Interviewer: The target is a BolA family transcriptional regulator from Roseibium hamelinense, possibly a single domain of it.

Target sequence: MSVKKTIETKLQEQFAPVHLNVIDESENHRGHGGWREGGETHFRVQIASTAFDGMSRVNRHRAINDVLAQELQDGVHALAIEARSPDEPDTRIR

Starting nanobody, numbered sequentially along the chain: EVQLVESGGGLVQPGGSLRLSCAASGYTISKLAVGWYRQAPGKGREFVAAIDNRGRTNYADSVKGRFTISRDNSKNTVYLQMNSLRAEDTAVYYCAALIPGRPGASYWGQGTQVTVSS

A model of the two together, with the target as the first chain:
């Protein structure tokens, strides 16, 4: 199972999101620290889940990092996390 | 304290239908986010469908148009209606719930077997 698929599976199970998009952005970092051939080193996570209702940005990021601790240990160098409650506006395009 | 019990699994021919039930106790199901997941032998567990506390739904691409998740608050139960079943839908189906605002606190049922075979 790919690292992307593993991340998707874990986030689906732990947060039951209404929206989830996991993007491998490794090519954007070719030649930089942490990058390696084969990709799957840099990911963007866009997630909307009621699990985040009433939580601060810091605590949402901590929860996601905790779920993905193994992947961060094994080869994922960076996660860009966009975590929102489903009632919050999507602010990615401001 | 949230307890979930799945039922409704069984043996069905391709093209057939089944309705799975996820009955909750210890909590009001309309205040939970509930999802269905499945695991075939030798494969990882995969997402099927979810309904949140506001009734918003999400489906895996492989089941869109064939499966429908719904909730009956009077029975404290979430359903998965599975139509146009295929052999690749054969799996143990699990329901799982989370309480909004409490990431990492999830509750799982024990699963119900669905077998699609001619």
């Amino acid at each position: 199972m790919s690292v992307k698929k593993t991340i998707e599976t874990k986030l689906q199970e732990q947060f039951a999101p209404v929206h989830l998009n996991v993007i491998d952005e490794s090519e954007n970092h070719r030649g930089h620290g942490g990058w390696r051939e084969g990709g799957e080193t840099h990911f963007r996570v866009q997630i909307a889940s009621t699990a985040f209702d009433g939580m601060s940005r810091v605590n949402r990021h901590r929860a996601i990092n905790d779920v993905l601790a193994q992947e961060l240990q094994d080869g994922v160098h960076a996660l860009a996390i966009e975590a929102r409650s489903p009632d919050e506006p999507d602010t990615r395009i401001r | 304290e949230v307890q979930l019990v799945e039922s409704g699994g069984g043996l069905v021919q391709p093209g057939g239908s089944l309705r799975l039930s996820c009955a909750a106790s210890g909590y009001t199901i309309s205040k939970l986010a509930v999802g269905w997941y499945r695991q075939a032998p030798g494969k990882g567990r995969e997402f099927v469908a979810a309904i949140d506390n506001r009734g918003r739904t999400n489906y895996a691409d492989s089941v869109k148009g064939r499966f429908t998740i719904s909730r009956d608050n009077s029975k404290n139960t979430v359903y998965l209606q599975m139509n146009s079943l295929r052999a690749e839908d054969t799996a143990v189906y699990y329901c799982a719930a989370l309480i909004p605002g409490r990431p990492g606190a999830s509750y799982w049922g024990q699963g119900t077997q669905v077998t699609v075979s001619s």

Designer: Nothing here has been made or tested, so all structures and binding effects are predictions.

Interviewer: The first candidate carries R54S in the binder's CDR2. What happens?

Designer: Predicted affinity stays about the same. Arg54 forms a salt bridge with the target's Asp87, while serine makes no lasting contact, so that bridge seems dispensable. The starting design remains the parent, the best design so far, on which each candidate is built.

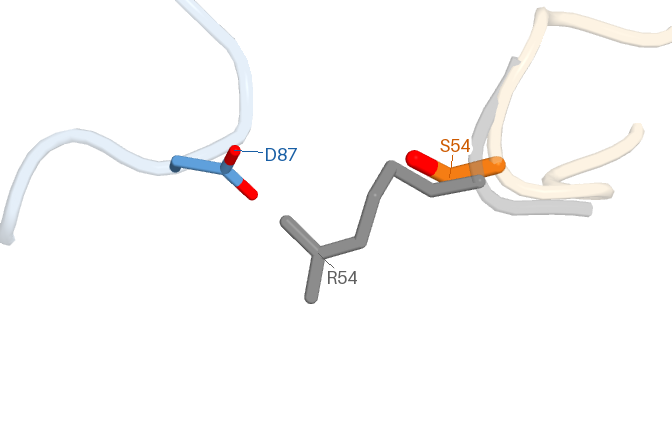
R54S near target Asp87, with the old side chain gray, the new one orange and target residues blue. Here and below, any dashes link polar atoms that lie close in one sampled model; only those that persist from model to model count as bonds in the text.

Interviewer: What about P100F, in CDR3?

Designer: It is predicted to bind far worse. Pro100 rests against the target's Thr50, and with phenylalanine there is no reliable model of the complex. Proline restricts the backbone, so the loop may depend on it for its shape.

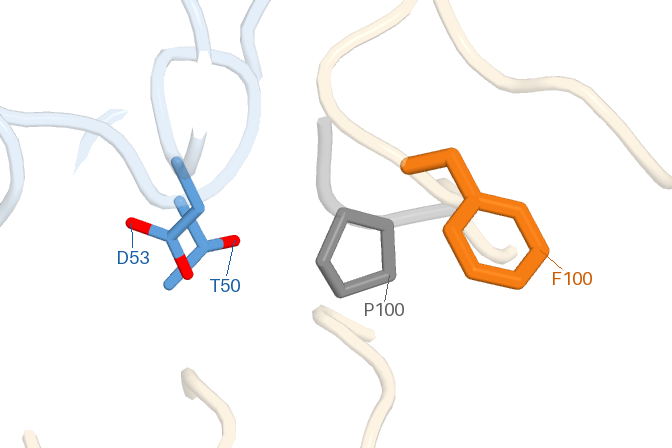
P100F with target Thr50 and Asp53.

Interviewer: And a smaller, polar residue there, P100N?

Designer: That is expected to reduce affinity too, though less severely, and the binder's placement is again uncertain. Since both an aromatic and a polar replacement lose ground, I infer that proline's compact, rigid ring matters. Pro100 stays.

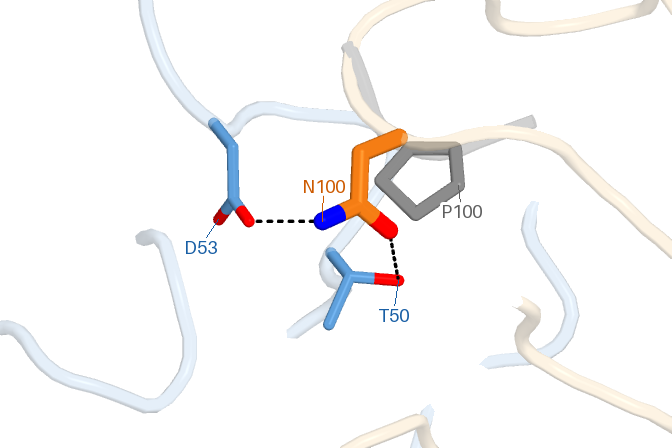
P100N with target Thr50 and Asp53.

Interviewer: How does R102K, further along CDR3, compare?

Designer: Binding is predicted to be essentially unchanged. Arginine and lysine both just graze the target's Ala51, so exchanging one long, positive side chain for another alters little. The parent keeps arginine.

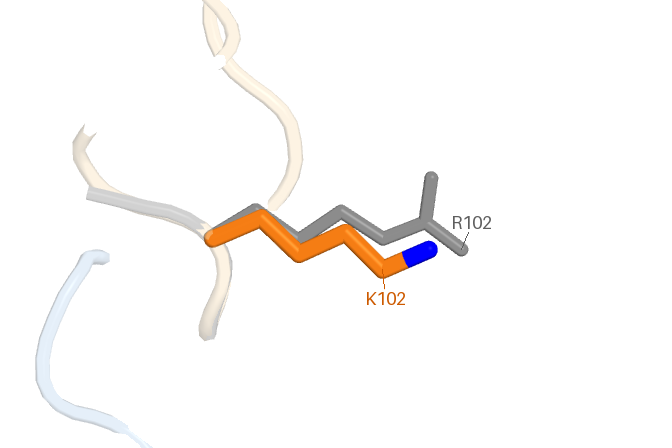
R102K, with no target residue close enough to draw.

Interviewer: What does S106M do in the same loop?

Designer: It leaves expected affinity about level. Ser106 has no steady contact in this parent, and methionine only brushes the target's Glu13 and Gln14. The longer side chain apparently fits without finding anything to grip, and it is not kept.

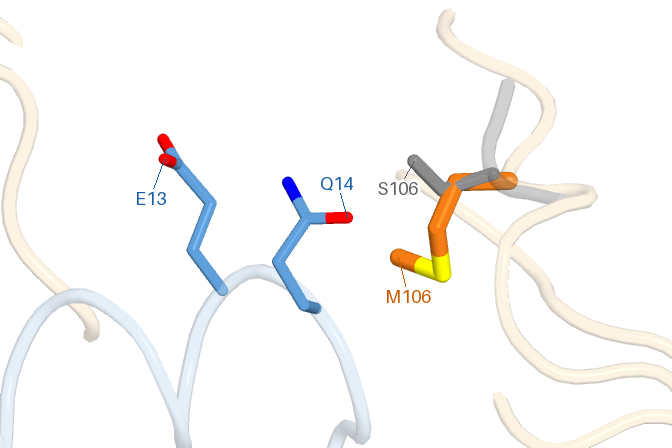
S106M with target Glu13 and Gln14.

Interviewer: Next is G101V, also in CDR3.

Designer: This replacement is predicted to weaken binding. The backbone of Gly101 hydrogen bonds to the backbone of the target's Thr50 and Ala51, whereas the valine candidate has no dependable binding position. A branched side chain may obstruct that close approach or disfavor a bend that glycine allows.

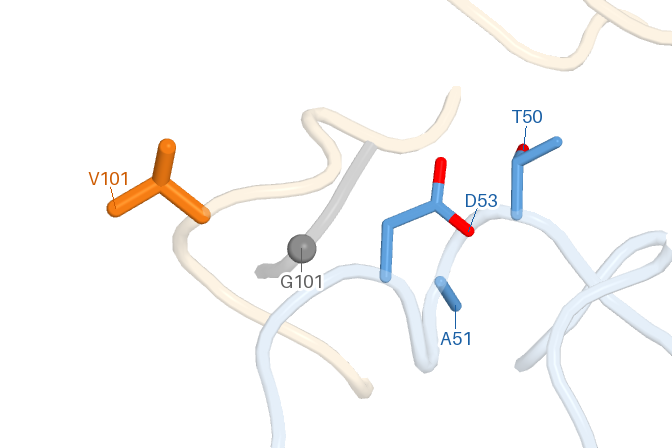
G101V with target Thr50, Ala51 and Asp53.

Interviewer: Back in CDR2, what comes of R56F?

Designer: It is expected to enhance affinity, and it becomes the parent. Arg56 packs against the target's Val18 and Pro86 and forms a salt bridge with Asp87. Phe56 has no persistent target contact, and the bridge from the binder's Arg45 to target Glu13 also disappears. These losses don't explain the gain, although removing arginine might let the binder settle differently.

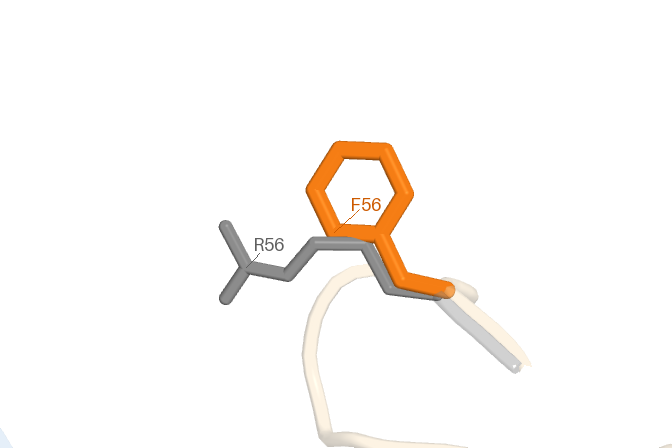
R56F, with the old binder laid onto the new pose and no target residue close enough to draw.

Interviewer: With Phe56 in place, how does P103K in CDR3 fare?

Designer: The candidate is predicted to bind worse. Pro103 sits against a nonpolar patch formed by the target's Phe15, Ala51, Met55 and Ala63. Lysine retains only Phe15 and Ala63, and the binder's Trp108 stops packing on target Glu13. A charged side chain probably suits this patch poorly, so proline stays.

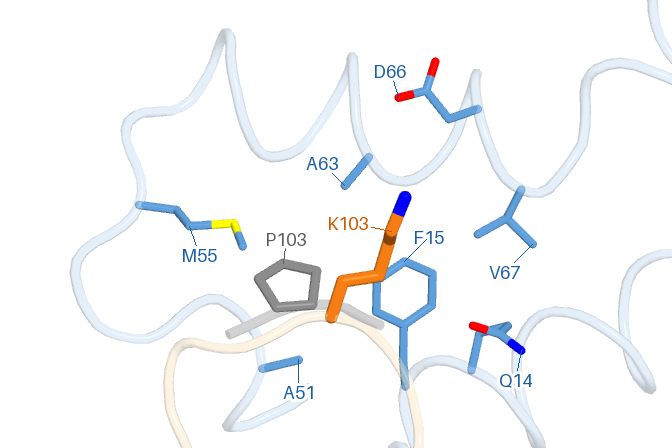
P103K with target residues including Phe15, Ala51, Met55 and Ala63.

Interviewer: And D52Q, in CDR2?

Designer: Expected affinity drops sharply. In this parent Asp52 hardly touches the target's Thr50, yet glutamine leaves the complex without a trustworthy model. So slight a contact can't account for the loss. The longer side chain may crowd the interface or disturb its own loop.

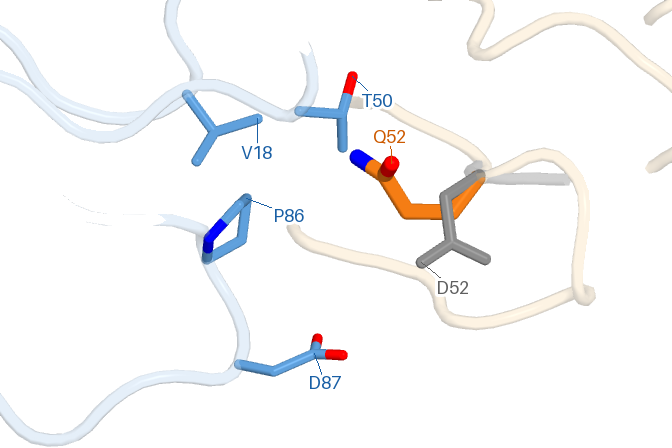
D52Q laid onto the parent's pose, with target Val18, Thr50, Pro86 and Asp87.

Interviewer: What is the result of S106A?

Designer: Alanine is predicted to strengthen binding, and this candidate is the new parent. Ser106, which by now hydrogen bonds to the backbone of target Glu13, gives way to a backbone-to-backbone bond between Ala106 and target Gln14. A small side chain without a hydroxyl may help the two chains line up. The gain comes even though the binder's Pro103 loses its packing on target Phe15, Ala51 and Ala63.

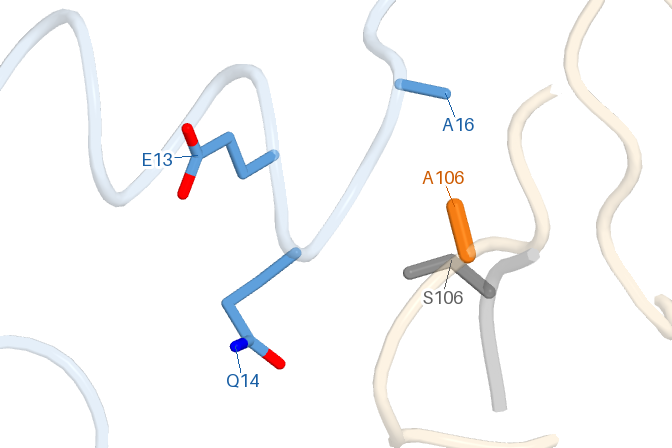
S106A with target Glu13, Gln14 and Ala16.

Interviewer: The parent now has Phe56 and Ala106. What does L98P do in CDR3?

Designer: It is expected to reduce affinity greatly. Leu98 lies against the target's Phe15, Ala16 and Ala51, and with proline no convincing complex emerges. Proline has less nonpolar reach and lacks a backbone NH, so it could spoil both the packing and the base of the loop.

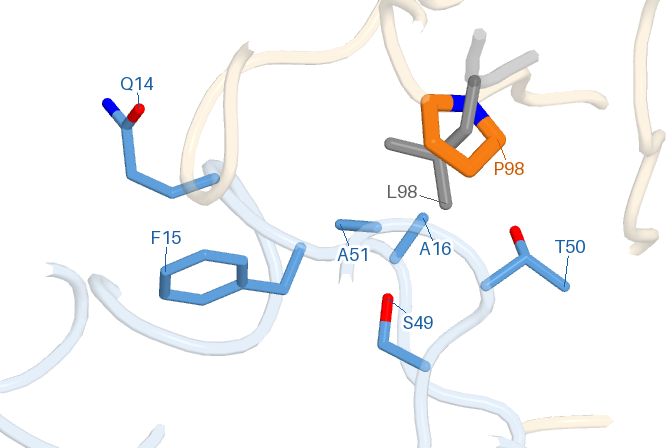
L98P laid onto the parent's pose, with target residues including Phe15, Ala16 and Ala51.

Interviewer: How about A50D, in the binder's CDR2?

Designer: That candidate is predicted to bind much worse. The binder's Ala50 makes only glancing contact with target Val18, and aspartate leaves the binding position unresolved. My inference is that a charge is costly in a sheltered spot beside a nonpolar residue.

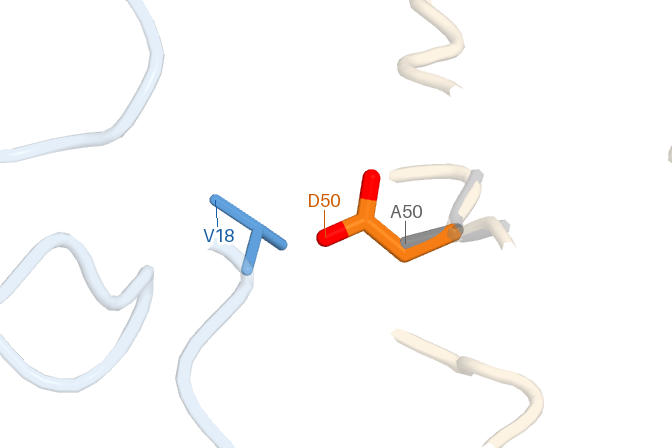
A50D laid onto the parent's pose, with target Val18.

Interviewer: Position 103 comes up again with P103M. What changes?

Designer: There is no real change in predicted binding. Pro103 now packs only on the target's Met55, while methionine reaches both Met55 and Ala63. Taken with lysine, tried in an earlier parent, this suggests that the patch accepts nonpolar residues more readily than charged ones. The added contact brings no clear benefit, so proline remains.

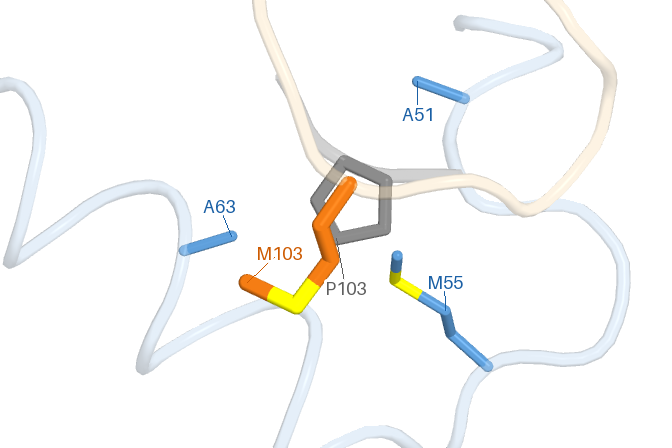
P103M with target Ala51, Met55 and Ala63.

Interviewer: And A106D?

Designer: Aspartate is predicted to weaken binding severely. The backbone bond to target Gln14 vanishes, Asp106 finds no stable partner, and the binder shifts. Its Tyr37 leaves target Ala16 for Glu13, and its Ala33 comes off target Thr50. A restored salt bridge from binder Arg45 to Glu13 doesn't compensate. Methionine is tolerated here in an earlier parent, so I suspect the negative charge, perhaps repelled by Glu13, more than the size.

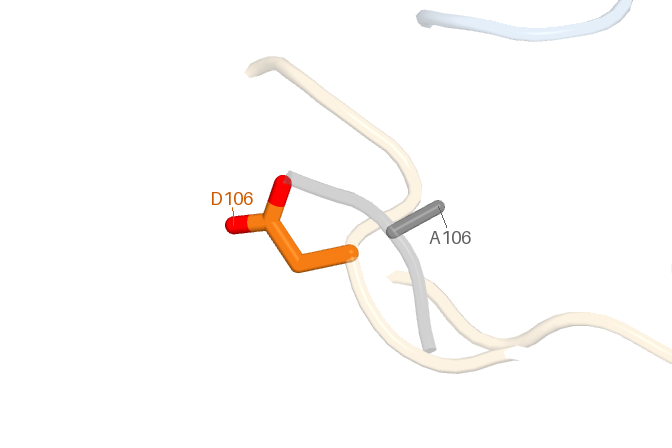
A106D, with the old binder laid onto the new pose and no target residue close enough to draw.

Interviewer: What does the model make of R54Y?

Designer: A large fall in affinity is expected. Tyrosine trades the salt bridge with target Asp87 for a hydrogen bond to Asp53 and packing on Asp53, Pro86 and Asp87. But the binder moves, its Tyr37 sliding from target Ala16 to Gln12 and Glu13 and its Ala33 losing target Thr50. Serine gives up the same bridge harmlessly in the starting design, so the likelier cause is the bulky ring displacing the binder.

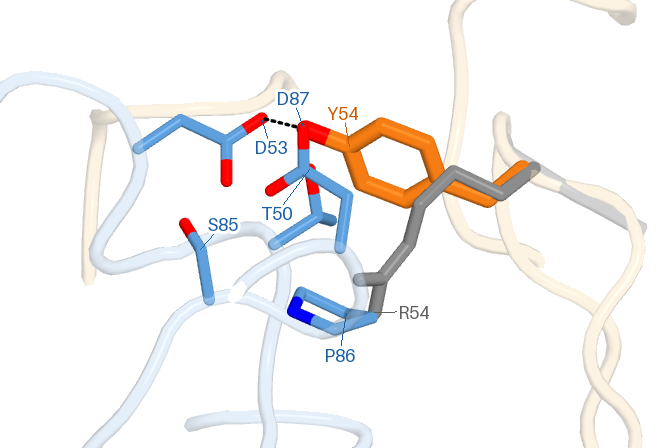
R54Y, with the old binder laid onto the new pose and target residues including Asp53, Pro86 and Asp87.

Interviewer: How does D52S turn out?

Designer: It is predicted to bind about as well as the parent, which stays. Serine gives up the faint contact with target Thr50, and the binder's Leu98 loses its packing on target Ala51. With serine tolerated and glutamine not, position 52 seems to need a short side chain more than a negative charge.

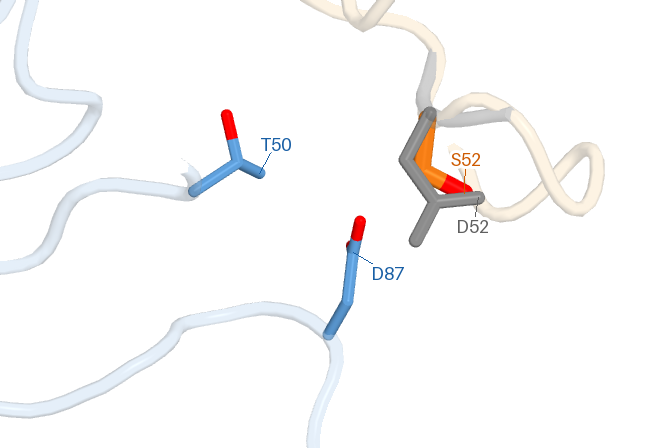
D52S with target Thr50 and Asp87.

Interviewer: What about R102L?

Designer: Expected affinity hardly moves. Leucine skims target Ala51 just as arginine does, although the binder's Pro100 no longer packs on target Asp53. Arginine, lysine and leucine all fare alike, so this side chain probably contributes little. Arg102 stays.

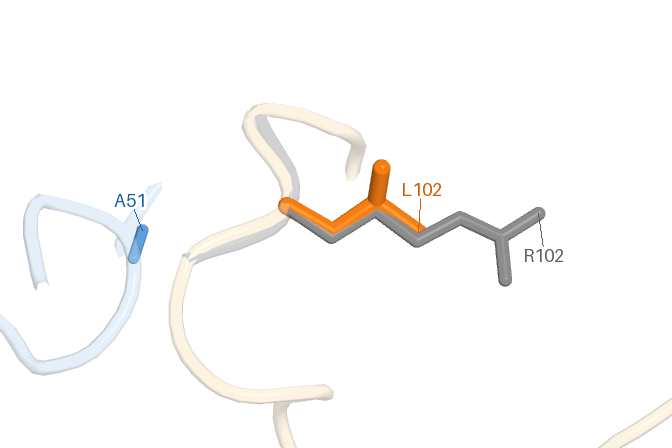
R102L with target Ala51.

Interviewer: And N58F, in CDR2?

Designer: This candidate is predicted to bind better and takes over as the parent. Asn58 scarcely reaches the target's Pro86, whereas phenylalanine packs against it, and aromatic rings often pair well with proline. CDR3 adjusts too. Arg102 gains a backbone-to-backbone hydrogen bond with target Ala51, and Leu98 gains target Thr50 while leaving Phe15 and Ala16. The ring contact and this adjustment may both contribute.

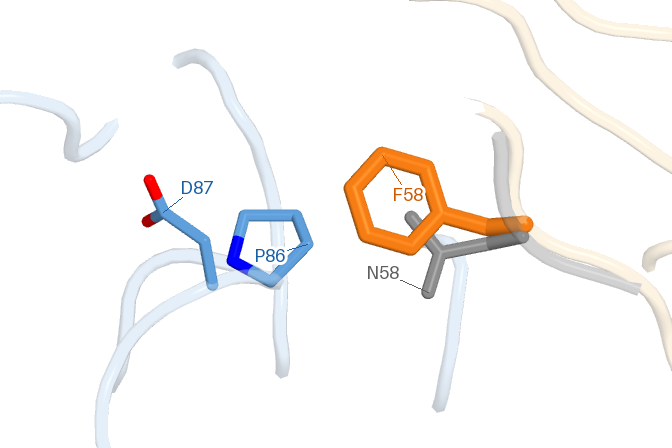
N58F with target Pro86 and Asp87.

Interviewer: Which design comes out best overall?

Designer: The one combining R56F, S106A and N58F. It is predicted to bind far better than the starting nanobody, and its interface is modelled with confidence.

Final sequence: EVQLVESGGGLVQPGGSLRLSCAASGYTISKLAVGWYRQAPGKGREFVAAIDNRGFTFYADSVKGRFTISRDNSKNTVYLQMNSLRAEDTAVYYCAALIPGRPGAAYWGQGTQVTVSS

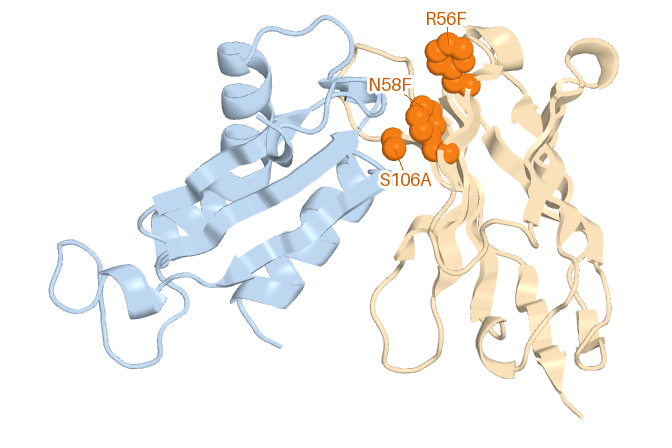
The whole final complex, with the target pale blue, the binder pale orange and side chains that differ from the start as orange spheres.

Interviewer: So what does this target want from a binder?

Designer: The predictions favor a CDR3 that lies close enough to bond with the target's backbone. Gly101 and Arg102 do this at target Thr50 and Ala51, and Ala106 at target Gln14. That argues for glycine at 101 and alanine at 106, with more freedom at 102. Nonpolar residues surround those bonds: Leu98 on target Thr50 and Ala51, Pro100 on target Asp53, and proline or methionine at 103 on target Met55.

Outside CDR3, the models favor phenylalanine at 58 against target Pro86, and phenylalanine over arginine at 56 for reasons the contacts leave open. Binder positions 50 and 52 appear to suit small residues. Ala33 in CDR1 packs on target Thr50, and the framework's Tyr37, Arg45, Phe47 and Trp108 meet the target between Gln12 and Val18, though none of these five is varied.

The predictions argue against aspartate at binder positions 50 and 106, lysine at 103, glutamine at 52, tyrosine at 54, proline at 98, and giving up Pro100 or Gly101. Salt bridges appear to matter less than close backbone pairing, and extra contacts seem a poor bargain when they move the binder out of that position.